# Fitting an antibody to the surface of GlmS

The surface this antibody covers is a patchwork of helices, loops and a little strand, where acidic side chains lie beside hydrophobic ones and arginines. It belongs to glutamine--fructose-6-phosphate aminotransferase (GlmS) from Sulfurisphaera tokodaii. All structures and binding outcomes here are computed predictions, not laboratory measurements.

Target sequence: VIEEIKNAERVIVIGAGTSYHAGLYFSIELNRLGINSLPVIASEYYNVRSKKGDLVFAISQSGETIDVLQGIRMMRNSGAKIISLTNVIESAIARESDYKIYMRAGPEIGVAATKTFTTQLASILFILSVLKKENLKKMEK

Starting antibody Fv: VH: QLQLQESGPGLVKPSETLTLTCTVSGGSISSRSYYWVWIRQPPGKGLEWIGHISYSGRTYYNPSLKSRVTVSVDTSKNQFSLKLNSVAATDTALYYCARTFYGDSGSAFDIWGQGTLVTVSS VL: QSALTQPASVSGSPGQSITISCTGTSSDVGSYNLVSWYQQHPGKAPELMIYKVSNRPSGVSDRFSGSKSGNTASLTISGLQAEDEADYYCSSYTSDYTWVFGGGTKLTVL

HC and LC mark the binder's heavy and light chains, each numbered sequentially. At the start, HC loops reach target Glu44 and Asp67, while LC loops gather around target Ile66 and extend to Glu64, Arg73 and Arg95. Each trial modifies the baseline, the best design so far.

## Trial 1

What do HC Ser54Tyr, Phe101Asp and Ser107Asp do to complex formation? They are predicted to favour it, and all three enter the baseline.

HC Ser54 has no lasting contact, whereas tyrosine lies against target Ser43 and Glu44 and hydrogen-bonds to both. HC Arg58 gains a bond to the target Ser43 backbone, although HC Tyr55 loses its bond to Glu44. HC position 101 stays disengaged, and 107 still grazes target Ile66. Tyrosine's reach plausibly explains the gain, but its effect is not isolated.

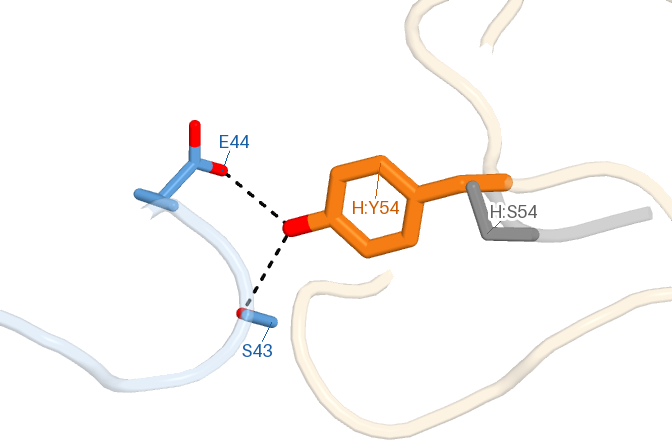
HC Ser54Tyr beside target Ser43 and Glu44, with the old side chain gray, the new one orange and target residues blue. Only one of the repeated predictions is pictured each time, with dashes for its possible hydrogen bonds; the text goes by what most predictions agree on, which may be fewer bonds.

## Trial 2

Do LC Asn33Glu and Tyr97Trp weaken the interaction? Yes, the predicted interaction is far weaker, and the baseline stays.

Beforehand, LC Asn33 rests against target Glu64 and bonds to it through its own backbone, while LC Tyr97 leans on target Arg73. The variant cannot be placed reliably. Repulsion between glutamates or crowding by tryptophan could be responsible.

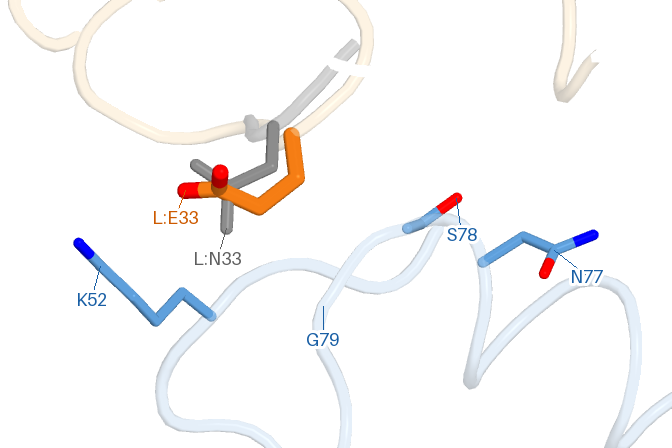
LC Asn33Glu, with the old binder overlaid on the new pose, near target Lys52, Asn77, Ser78 and Gly79.

## Trial 3

Where does a variant with HC Asp107Ser, LC Ser31Asp and LC Asp96Ser land relative to the baseline? Far below it in predicted binding, so it is dropped.

In the baseline, the LC Ser31 backbone bonds to target Arg95, HC Asp107 brushes target Ile66, and LC Asp96 has no regular partner. An aspartate near arginine sounds attractive, yet no trustworthy pose emerges, and the contacts leave the loss unexplained.

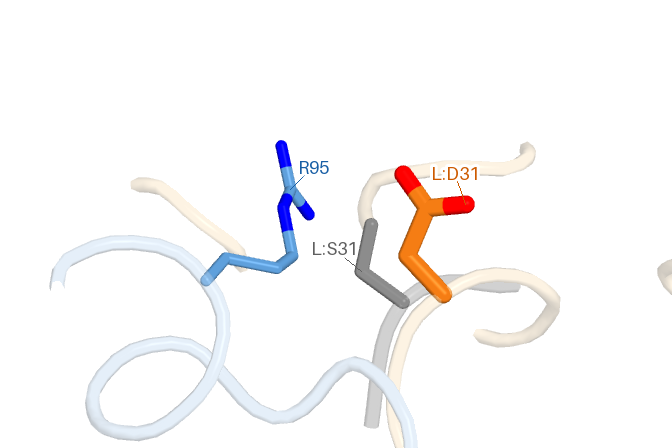
LC Ser31Asp near target Arg95, with the old binder overlaid on the new pose.

## Trial 4

Would HC Asp107Ser with LC Asn33Lys disrupt binding? Yes, binding is predicted to be severely disrupted, and neither is kept.

The pose is again uncertain, so we cannot tell what replaces the contacts with target Ile66 and Glu64. Both charges at LC 33 now accompany large losses. This suggests that the fit of a small, neutral asparagine matters more than charge pairing, though neither replacement comes alone.

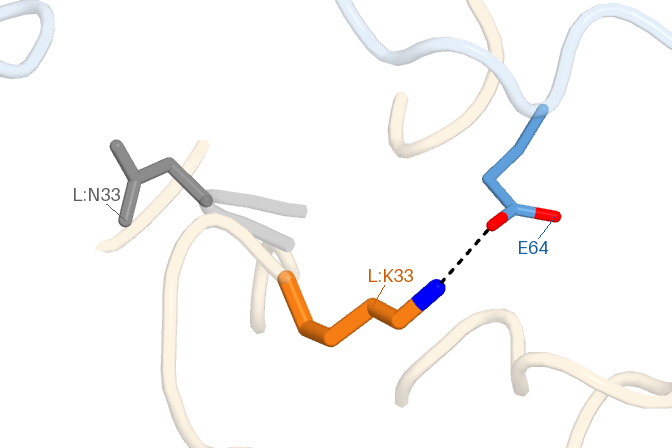
LC Asn33Lys near target Glu64, with the old binder overlaid on the new pose.

## Trial 5

How does complex formation respond to HC His52Asn and Asp107Ser? It is predicted to be favoured, and this becomes the baseline.

Neither residue at HC 52 engages the target steadily. At HC 107, serine settles against target Ile66, which aspartate only skims. Removing charge beside a hydrophobic side chain may help, as might an indirect effect of HC Asn52. The result also suggests that the LC substitutions drive the losses in trials 3 and 4.

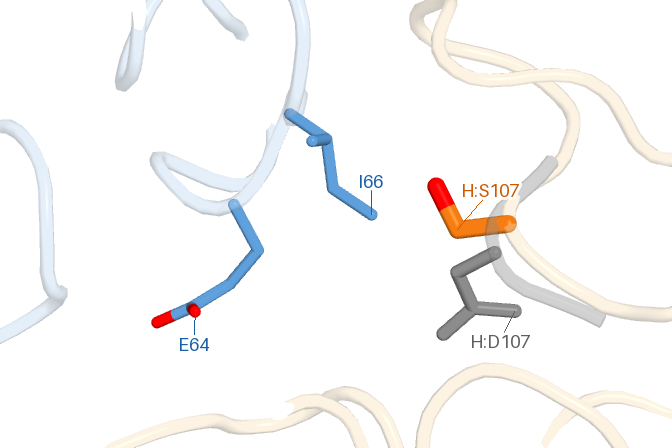
HC Asp107Ser beside target Glu64 and Ile66.

## Trial 6

Do HC Ser33Thr, Asn52His and Ser56Arg weaken the interaction? No, the modelled interaction is essentially unaffected, and the baseline stands.

None of the outgoing residues holds the target. HC Arg56 now forms a salt bridge with target Glu44, and HC Thr33 grazes Gly17, but HC Tyr102 loses its backbone bond to target Asp67. Gains and losses may cancel, and a surface salt bridge often barely repays the cost of displacing water.

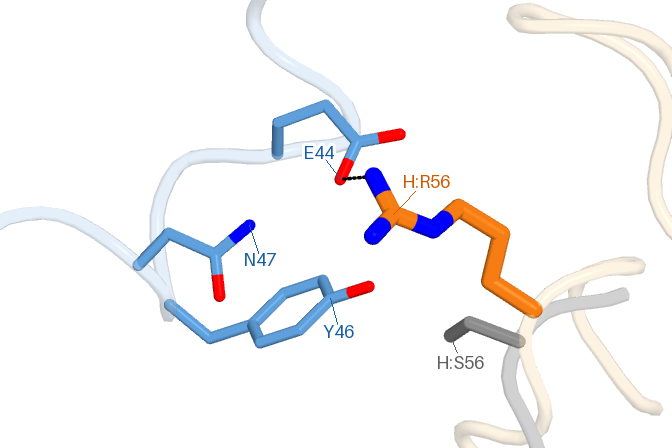
HC Ser56Arg with target Glu44, Tyr46 and Asn47.

## Trial 7

Where does HC Asn52His with LC Ser31Tyr land? It is predicted to be on par with the baseline, which is retained.

LC Tyr31 keeps serine's backbone bond to target Arg95, adds packing there and hydrogen-bonds to Glu96. Meanwhile LC Tyr97 trades target Arg73 for Ile66 and Asp67, and HC 52 remains unengaged. There seems to be room for a ring at LC 31, without evident net benefit.

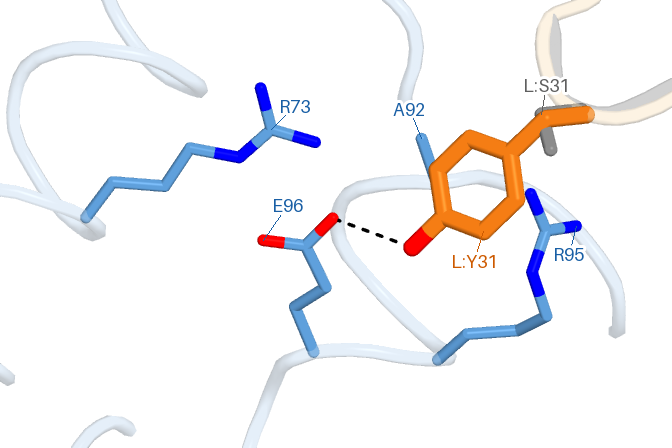
LC Ser31Tyr among target Arg73, Ala92, Arg95 and Glu96.

## Trial 8

Would HC Arg32Tyr, HC Ser33Thr and LC Asp96Ser disrupt binding? No, predicted binding looks undisturbed, and the baseline is unchanged.

HC Tyr32 preserves arginine's contact with target Ile41 and its backbone bond to Ser43, while replacing the Glu44 salt bridge with packing. The other two positions have no stable contact before or after. A ring appears able to stand in for the charge.

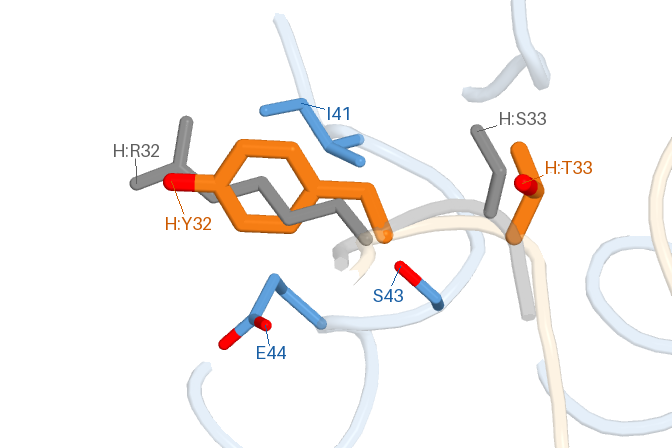
HC Arg32Tyr and Ser33Thr with target Ile41, Ser43 and Glu44.

## Trial 9

What happens to complex formation with HC Ser33Asn, Asn52His and Thr100His? It is predicted to be disfavoured, so the variant is set aside.

HC His100 just reaches target Ile66, unlike threonine, while HC 33 and 52 remain without steady partners. HC Ser56 even gains a hydrogen bond to target Tyr46. These contacts do not explain the decline.

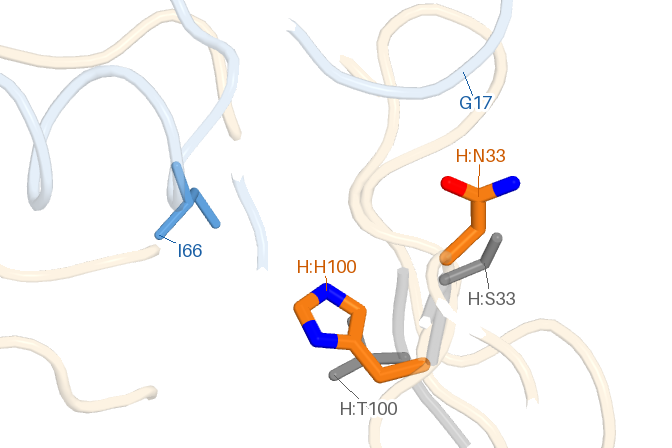
HC Thr100His and Ser33Asn with target Gly17 and Ile66.

## Trial 10

Do HC Arg32Tyr, HC Tyr60Asn and LC Asp96Ser weaken the interaction? No, it is predicted to tighten, and all three are carried forward.

HC Tyr32 lies against target Ile41 and Glu44, giving up the salt bridge and the Ser43 bond. HC Asn60 surrenders tyrosine's hydrogen bonds to target Tyr45 and Gln70, and LC 96 stays unengaged. However, HC Ser33 now bonds to target Ser43 and Asp67, and HC Asp104 meets Ala16.

Compared with trial 8, this design has asparagine at HC 60 and keeps serine at HC 33. Either difference, or both, may let the loops settle more favourably.

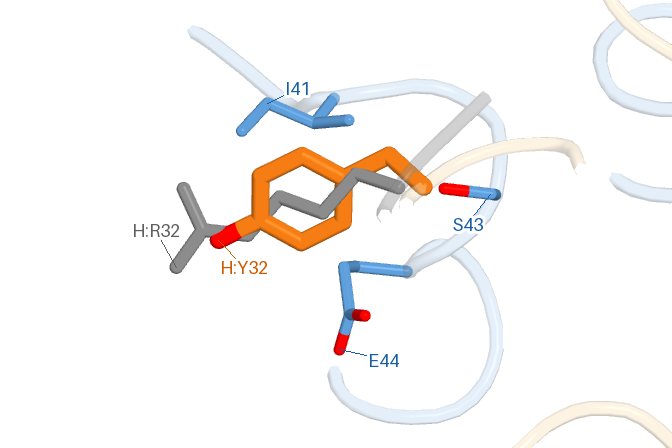
HC Arg32Tyr beside target Ile41, Ser43 and Glu44.

## Trial 11

Where does HC Tyr102Asn land relative to the baseline? Below it in computed binding, so tyrosine stays.

HC Tyr102 covers target Ile66 and Asp67 and pairs with both, backbone to backbone. Asparagine retains only the Ile66 packing, and HC Ser33 loses its new bonds. This substitution comes alone, so the loss belongs to it. The ring probably helps position the backbone for hydrogen bonding.

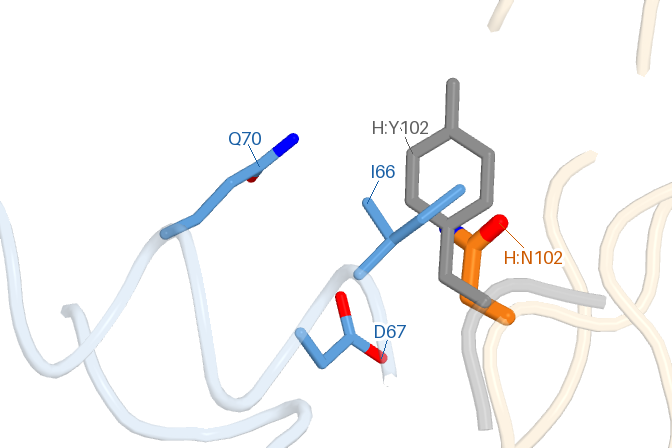
HC Tyr102Asn with target Ile66, Asp67 and Gln70.

## Trial 12

Would LC Thr94Ala and Ser95Gly disrupt binding? Yes, binding is expected to suffer, and both are discarded.

LC 94 has no steady contact either way, and glycine removes only LC Ser95's faint touch on target Arg73. Farther off, HC Tyr35 and Tyr102 lose packing against target Asp67, although LC Tyr97 gains a bond to it. A more flexible LC loop might unsettle its neighbours.

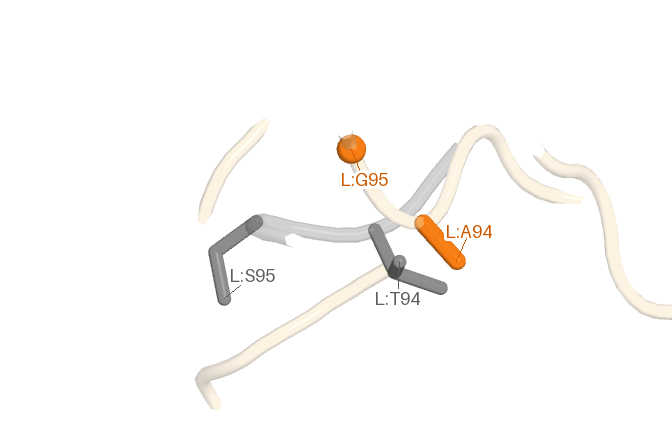
LC Ser95Gly and Thr94Ala, with no target residue close enough to draw.

## Trial 13

How does complex formation fare with HC Tyr32Arg, LC Thr94Ala and LC Ser95Gly? It is predicted to be disfavoured, and the baseline holds.

HC Arg32 keeps the target Ile41 contact and bonds through its backbone to Ser43, but loses tyrosine's Glu44 packing without recovering a salt bridge. HC Ser33 loses its bonds, and LC 95 again leaves target Arg73. The LC pair already costs predicted binding, so arginine's share is unclear.

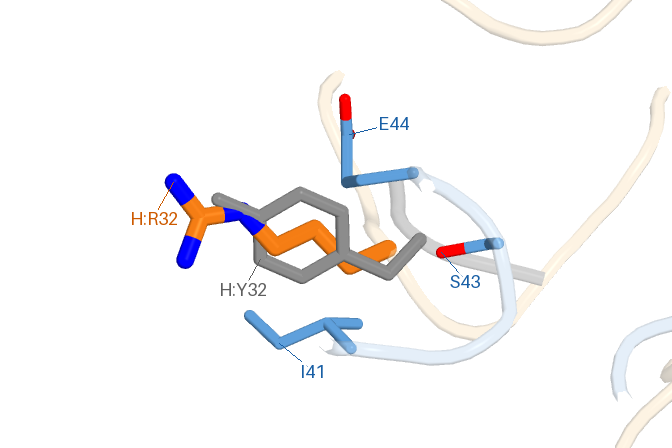
HC Tyr32Arg beside target Ile41, Ser43 and Glu44.

## Trial 14

Do HC Ser56Arg and LC Ser95Gly weaken the interaction? Yes, the predicted interaction weakens, and neither is adopted.

HC Arg56 bridges to target Glu44 where serine has no partner, and LC 95 still brushes target Arg73. Yet HC Ser33 loses its bonds, and HC Tyr35 its packing on target Asp67. Glycine is a reasonable suspect, being shared with trials 12 and 13, but it is never tested alone.

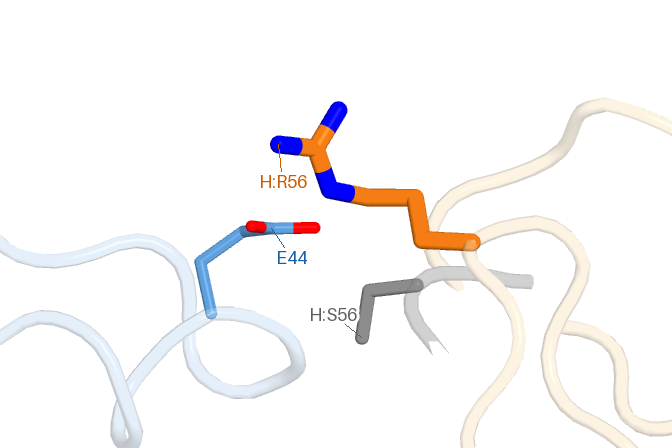
HC Ser56Arg beside target Glu44.

## What this target wants

The best design comes from trial 10 and carries HC Arg32Tyr, His52Asn, Ser54Tyr, Tyr60Asn and Phe101Asp, plus LC Asp96Ser. Its predicted binding is far better than the starting design's, with moderate confidence in the modelled interface.

Final sequence: VH: QLQLQESGPGLVKPSETLTLTCTVSGGSISSYSYYWVWIRQPPGKGLEWIGNIYYSGRTNYNPSLKSRVTVSVDTSKNQFSLKLNSVAATDTALYYCARTDYGDSGSAFDIWGQGTLVTVSS VL: QSALTQPASVSGSPGQSITISCTGTSSDVGSYNLVSWYQQHPGKAPELMIYKVSNRPSGVSDRFSGSKSGNTASLTISGLQAEDEADYYCSSYTSSYTWVFGGGTKLTVL

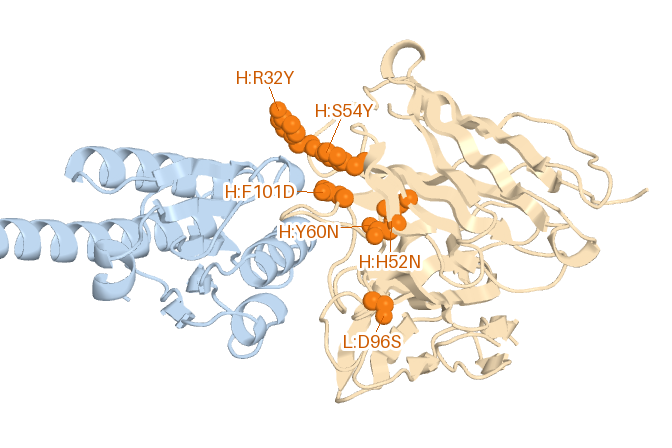
The whole final complex, with the target pale blue, the binder pale orange and side chains that differ from the start as orange spheres.

The predictions favour aromatic and hydrophobic cover around target Ile66 and Asp67. The clearest evidence is for HC Tyr102, which sits alongside the untested HC Tyr35 and LC Leu34, Tyr93 and Trp99. Around target Ile41, Ser43 and Glu44, they favour designs with tyrosines at HC 32 and 54 and a small hydrogen-bonding serine at HC 33. They also lean toward neutral side chains at LC 33, beside target Glu64, and HC 107, beside Ile66.

They argue against shrinking HC Tyr102 to asparagine. Less certainly, because the substitutions come in groups, they discourage charge at LC 33, aspartate at LC 31, tryptophan at LC 97, glycine at LC 95 and histidine at HC 100. Designs that add a salt bridge to target Glu44 show no predicted gain, so weigh each new contact against those it displaces.